# Editing a helical minibinder against a bacterial response regulator

Our target is a response regulator transcription factor from Jatrophihabitans sp., and the sequence may cover just one of its domains.

Target: MTYTERPARLLVVEDDDDIRALFSATLHGAGYRPQVASSGQQALDQAGELVPDLVISDVSMPGLSGLDVCRALKAEPRTAATVVLLISALCTEQDREAGLQAGADDYLTKPIRPAVLVERVRSLLGALA

Starting binder, 75 residues: MPFTRREREVIRRLRGLRPIVRRVMGGIKDRLRARKRRSRSPEERRRLQEAIDEVEEIELNFLILTKERMRALAQ

Computed backbone of the complex, before any changes:
């Protein structure tokens, strides 16, 4: 039994409407109630108000990338403690290094197994406790 | 950089396939969920949940792959 005084505050950032809906549905099935954002800018606006425990963001998005979002969250004192999980199709060492340099806490490569996503989210949130 | 006629048609077809796949996979998940709700066997309920998860995995990665393909063709 896990002590949870309040629901975990999750933000899912994904510009594709269908993928965003499935990520949200997967997390709902696991008992979470994420907010969703369709762009990096929307994510930063929402995060300022929500102050998420965990942000799950696709890296490759038009405009602000997931790396840009991560850097901005970590640079702002209000959200600097927010845990960031990046999701990327790119699997080069350069891509992984860019995620680490942006301050990301974890990184998943596509293709994505929903069960692995849920397990990783639980693990990252458990480390906060 | 302007798309050729063929490239524009491929993007259009990929975009059109996504709602069809979502509808088909959604229907499969709905039928599995209905069976799970009626099942009294914990083992059967577990197997049905695993099947639902597998359908969702297929659907998710189809959407990811087609997004990436459409993006690559747009460049």
């Amino acid at each position: 039994m896990t002590y949870t005084e309040r629901p975990a505050r999750l933000l899912v950032v994904e510009d594709d409407d269908d993928i965003r809906a499935l990520f949200s549905a997967t997390l709902h099935g696991a008992g979470y109630r994420p907010q969703v954002a369709s762009s990096g800018q929307q994510a930063l606006d929402q995060a300022g108000e929500l102050v998420p425990d965990l942000v799950i963001s696709d890296v490759s998005m038009p405009g602000l990338s997931g790396l840009d979002v991560c850097r901005a969250l970590k640079a702002e004192p209000r959200t600097a403690a927010t845990v960031v999980l990046l999701i990327s199709a790119l699997c080069t060492e350069q891509d992984r290094e860019a995620g680490l340099q942006a301050g990301a806490d974890d990184y998943l490569t596509k293709p994505i197994r929903p069960a692995v996503l849920v397990e990783r989210v639980r693990s990252l949130l458990g480390a906060l406790a | 950089m302007p798309f050729t006629r063929r490239e524009r048609e491929v993007i259009r077809r990929l975009r059109g396939l996504r709602p069809i796949v979502r509808r088909v996979m959604g229907g499969i998940k709905d039928r599995l969920r209905a069976r799970k709700r009626r099942s009294r066997s914990p083992e059967e309920r577990r197997r049905l949940q695993e099947a639902i998860d597998e359908v969702e995995e297929i659907e998710l990665n189809f959407l990811i792959l087609t997004k990436e393909r459409m993006r690559a063709l747009a460049q």

Let's walk across the target's site. At one end, E14, D15, D16, D18 and D58 form an acidic patch, with S60 and K110 nearby. The middle is hydrophobic, built from I19, L22, F23, I112 and P114, with the positive R113 at its edge. The binder meets this surface with two helices: R18 and R22 come from the first, and the stretch from E56 to R71 from the second.

Every structure and binding outcome here is computed, with no experiment behind it. Each design is compared with the parent sequence, meaning the best so far, and replacements are always in the binder.

## R18A + E59L

We begin with binder R18, which forms salt bridges with target D16 and D18, and E59, which rests against target L22. Replacing both is predicted to diminish binding. L59 still meets that leucine, but A18 has no steady partner. Binder R15 picks up a bridge to target D16, apparently too little to make up for the arginine.

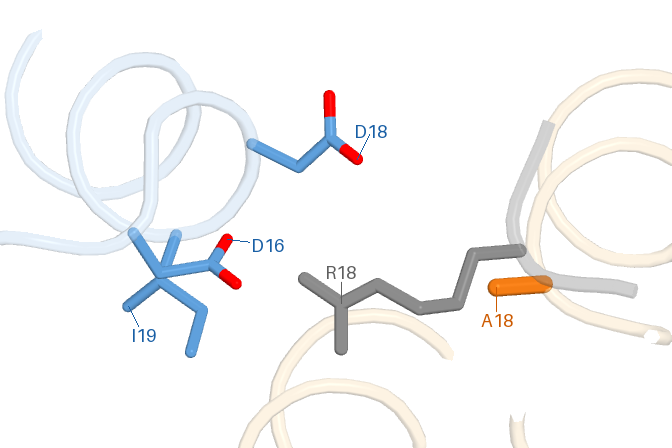
R18A near target D16, D18 and I19, with the old side chain gray, the new one orange and target residues blue. Only one of the repeated predictions is pictured each time, with dashes for its possible hydrogen bonds; the text counts only contacts that most of the models share.

## R22K + L60R

Binder R22 pairs with target D18, while L60 sits among target L22, F23, I112 and P114. Computed binding drops sharply, and the complex has no reliable arrangement to inspect. Lysine keeps the charge at 22, so the likelier culprit is a charged arginine pushed into hydrophobic surroundings.

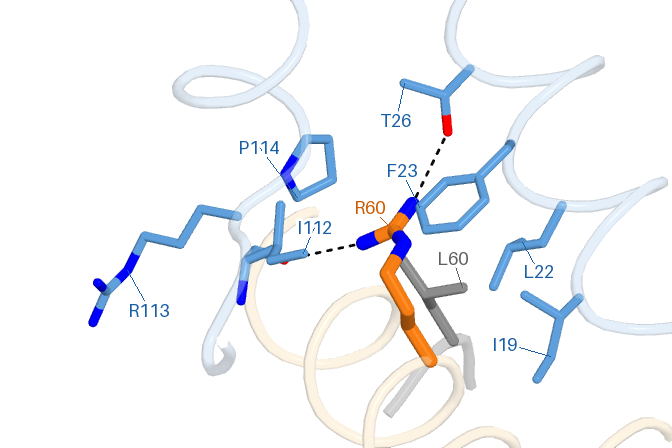
L60R among target L22, F23, I112 and P114.

## K29R + R71G

K29 only grazes target L22, and R71 hydrogen bonds to the backbone of target S60. Computed binding holds about level. R29 grazes the same leucine, G71 loses hold of the target, and binder E68 gives up a salt bridge with target K110. The contacts don't explain why these losses cost so little.

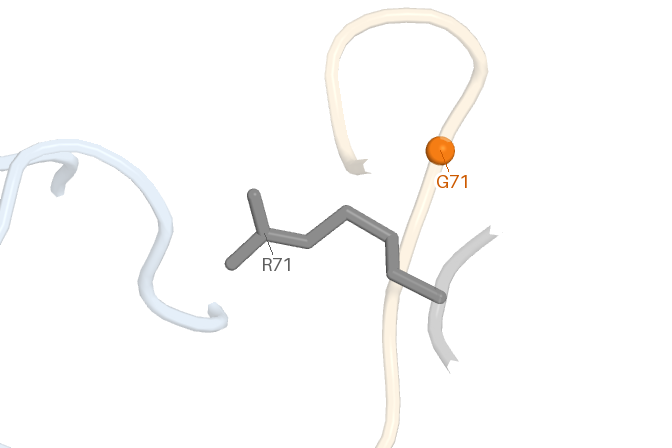
R71G with the old binder laid onto the new pose and no target residue close enough to draw.

## R18V + I64W

Here we return to R18 and its aspartate partners, along with I64, which lies against target I19, K110 and I112. This design is predicted to diminish binding. The tryptophan reaches further, adding target F23 and I87, but V18 merely brushes target D18. The missing salt bridges may outweigh anything the larger ring offers.

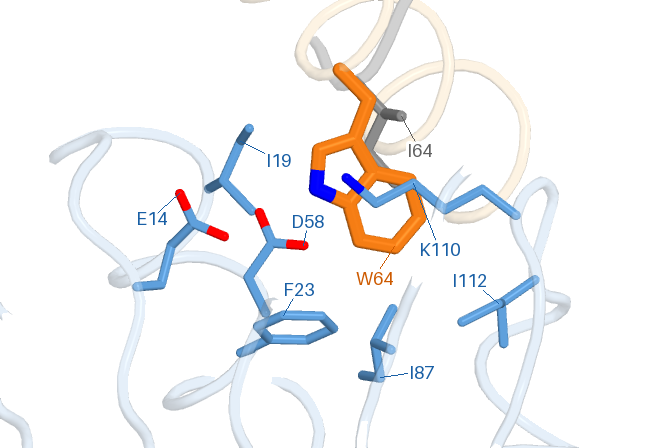
I64W beside target I19, F23, I87, K110 and I112.

## E57Y + E68W

Both glutamates have positive partners: E57 pairs with target R113, and E68 with target K110. Computed binding is essentially unchanged. Y57 leans on target I112 and R113, while W68 finds no lasting contact. Binder E54 now bridges to target R113, which may offset the lost pairs.

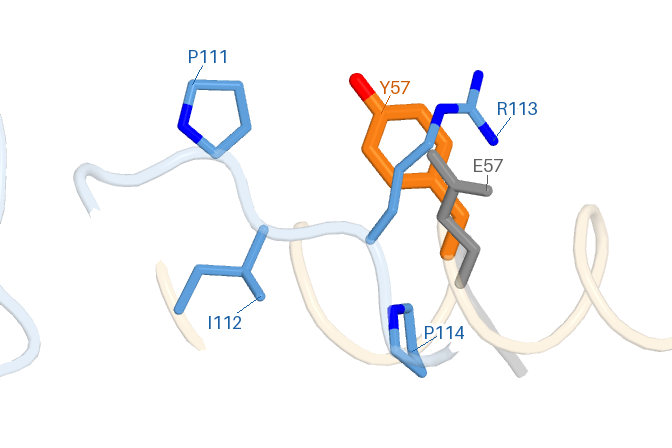
E57Y alongside target P111, I112, R113 and P114.

## R18E + E59K

Now we reverse two charges: R18, facing target D16 and D18, and E59, beside target L22. Computed binding goes down steeply, leaving no trustworthy pose. A glutamate facing two aspartates would turn attraction into repulsion, a plausible cause, though the lysine may contribute.

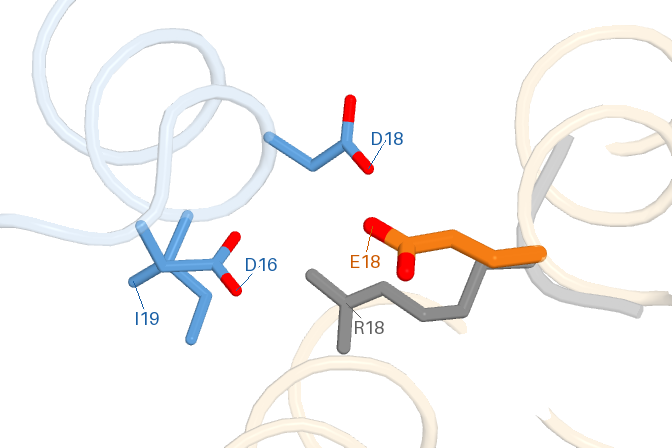
R18E near target D16, D18 and I19, with the variant laid onto the earlier design's pose.

## R15E + I64W

R15 has no steady target contact in the parent sequence, and I64 touches target I19, K110 and I112. Together these replacements are predicted to boost binding, and both enter the parent sequence. E15 stays clear of the target, while W64 keeps the isoleucine's partners and adds target F23, I87 and P111. The broad ring probably fills this surface better, now with R18 intact, although neither replacement is tested alone.

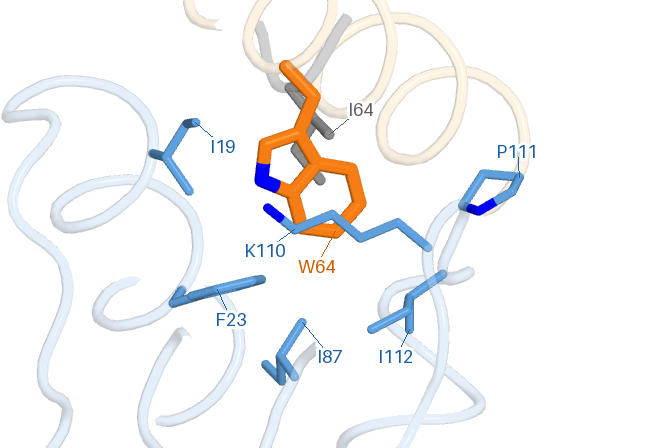
W64, from I64W, amid target I19, F23, I87, K110, P111 and I112.

## R18T + E56T

In this parent sequence, R18 still bridges to target D16 and D18, and E56 lies against target P114. Computed binding falls a long way. T56 keeps the proline contact, but T18 hardly reaches target D18, and binder L60 slips off target P114. A short, neutral side chain seems a poor stand-in for arginine.

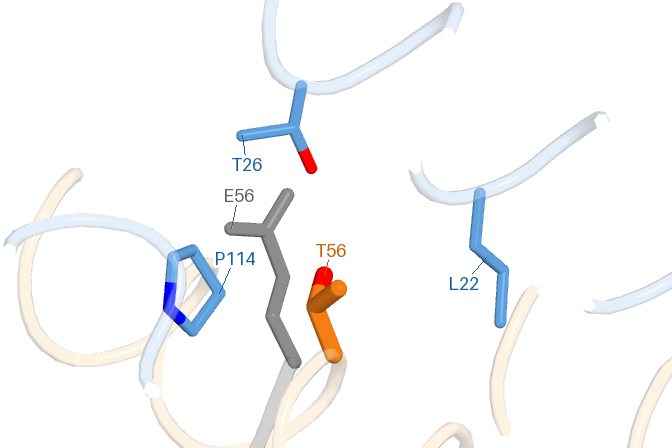
E56T near target L22, T26 and P114.

## E56G + R71V

E56 touches target P114, and R71 by now has a salt bridge with target D15 and a hydrogen bond to target S60. The pair is predicted to diminish binding greatly. G56 scarcely meets the proline, and V71 makes no steady contact. R71 may matter more now that it has an acidic partner, and glycine may also loosen the helix.

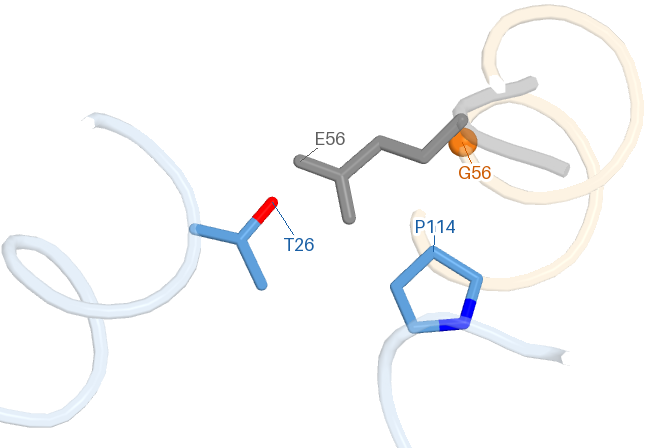
E56G beside target T26 and P114.

## R18T + K29M

This design replaces R18, partner of the target aspartates, and K29, at the fringe of target L22. Computed binding goes down by a wide margin. T18 only skims target D18, M29 has no stable contact, and binder L60 loses target F23 and P114. Threonine at 18 has now fared badly with two different companions, which points toward the lost arginine.

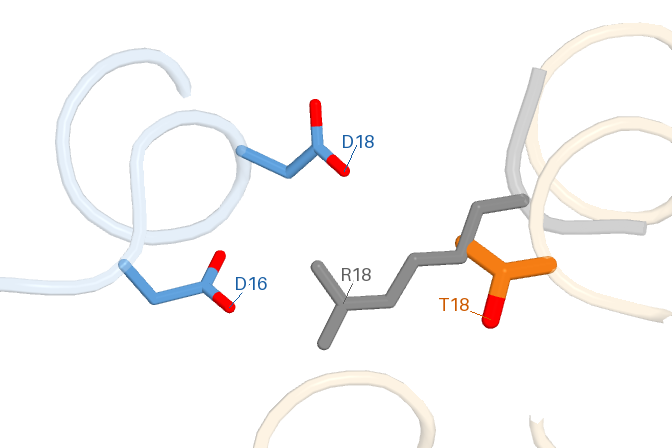
R18T facing target D16 and D18.

## R18I + N61Q

R18 bridges the same aspartates, while N61 lightly touches target P111 and I112. Computed binding plunges, and no dependable pose emerges. Isoleucine cannot pair with an acid, which fits the earlier replacements at 18, but this design cannot tell us what glutamine does by itself.

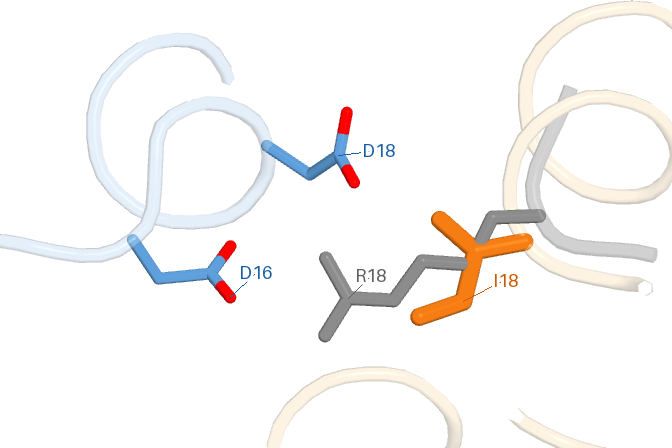
R18I next to target D16 and D18.

## E56D + R71V

Again we take E56, against target P114, and R71, engaged with target D15 and S60. Computed binding goes down. D56 keeps the proline contact, while V71 again has no partner. The loss is smaller than with E56G + R71V, and since only position 56 differs, keeping a side chain there appears to help.

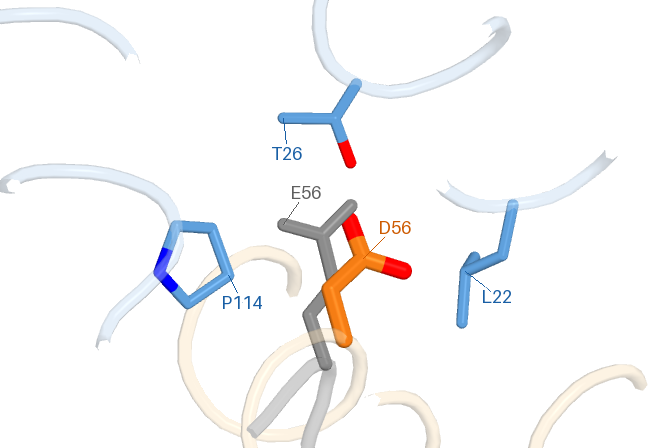
E56D near target L22, T26 and P114.

## E59W + N61V

E59 lies against target L22, and N61 is just within reach of target P111 and I112. Computed binding stays about where it is. W59 covers target D18 as well as L22, and V61 faintly touches target P111. Added bulk at this edge seems to be tolerated without paying off.

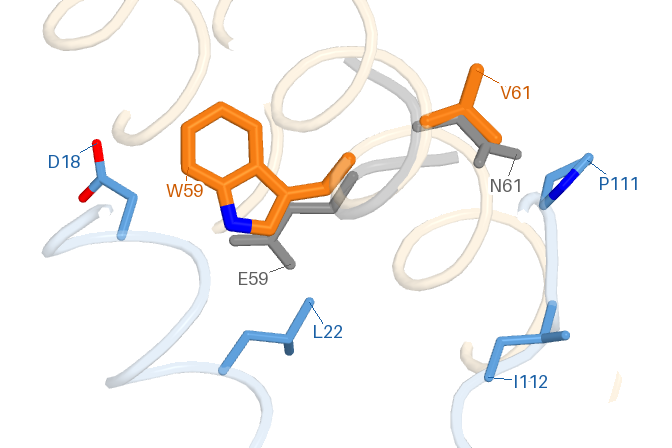
E59W + N61V with target D18, L22, P111 and I112.

## K29R + E57N

K29 brushes target L22, and E57 forms a salt bridge with target R113. Computed binding goes up, so both replacements are carried forward. R29 remains marginal, while N57 nestles against target R113 and P114. Binder E54 takes over the bridge to target R113, and D53 meets target A115. Since K29R earlier appeared in a neutral design, this rearrangement is the likelier explanation.

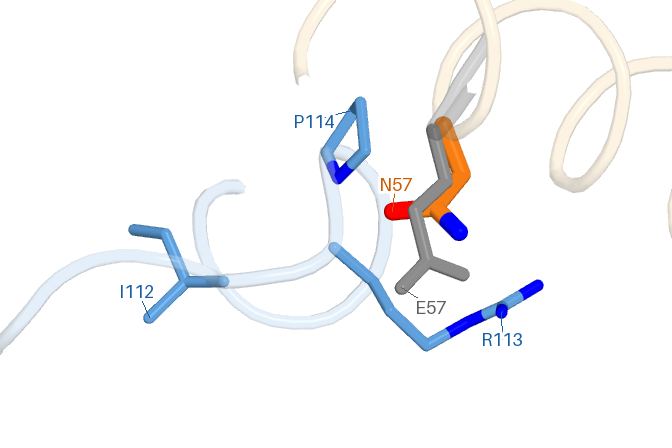
E57N beside target I112, R113 and P114.

## R22Q + N57E

R22 makes a salt bridge with target D18, and N57 rests on target R113 and P114. These replacements are predicted to diminish binding. Q22 offers the aspartate a neutral hydrogen bond instead, and E57 regains target R113 as binder E54 loses it. Either the lost charge at 22 or competition between the glutamates could be responsible.

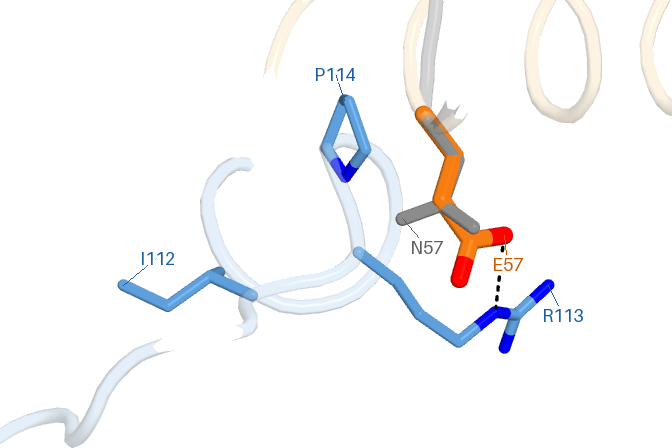
N57E next to target I112, R113 and P114.

## R33L + N61Q

R33 just reaches target A25, and N61 grazes target P111. This combination is predicted to boost binding, and we keep both replacements. L33 has no steady contact, but binder R29 now settles against target A25 and hydrogen bonds to its backbone. Q61 hydrogen bonds to the backbone of target I112, perhaps helped by its extra length. Either gain could matter, and the earlier setback with Q61 probably reflects R18I.

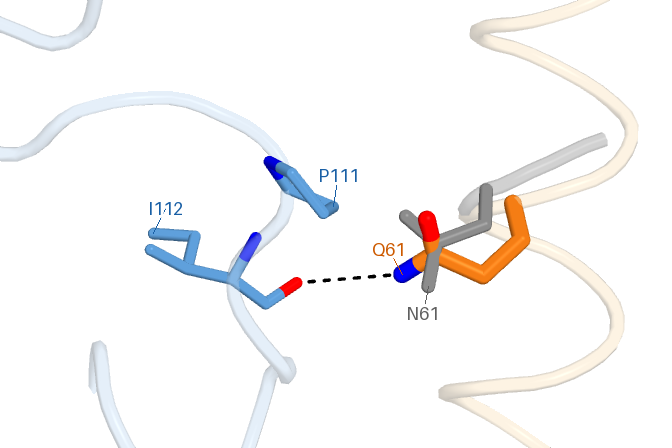
N61Q alongside target P111 and I112.

## The design with R15E + K29R + R33L + E57N + N61Q + I64W

That brings us to the best design overall. Its computed binding is far above that of the start, and its interface is predicted with confidence.

Final binder: MPFTRREREVIRRLEGLRPIVRRVMGGIRDRLLARKRRSRSPEERRRLQEAIDEVENIELQFLWLTKERMRALAQ

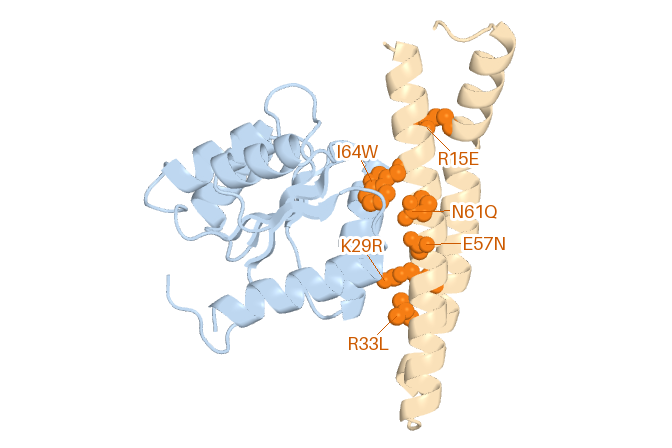
The whole final complex, with the target pale blue, the binder pale orange and side chains that differ from the start as orange spheres.

## What this target wants

First, the predictions favor long, positive side chains facing the acidic patch. Binder R18 is the clearest case: every design replacing it loses computed binding. R22 also pairs with target D18, and K67, never varied, bridges to target E14, D15 and D58. R71 near target S60 seems worth keeping, though its importance appears to depend on the parent sequence.

Second, they favor hydrophobic side chains in the middle: binder L60 against target L22, F23 and P114, the untested L63 beside it, and a large aromatic W64 spanning target I19 and K110 through I112.

Third, they favor polar residues around the rim. Binder Q61 and R29 hydrogen bond to the target's backbone, E56 reaches target T26, and a neutral N57 leaves target R113 to binder E54.

The predictions argue against neutral or acidic residues at binder position 18, a charge at 60, glycine at 56 and valine at 71, while extra bulk at 59 or 68 shows no benefit. Because the replacements come in pairs, each of these preferences remains an inference.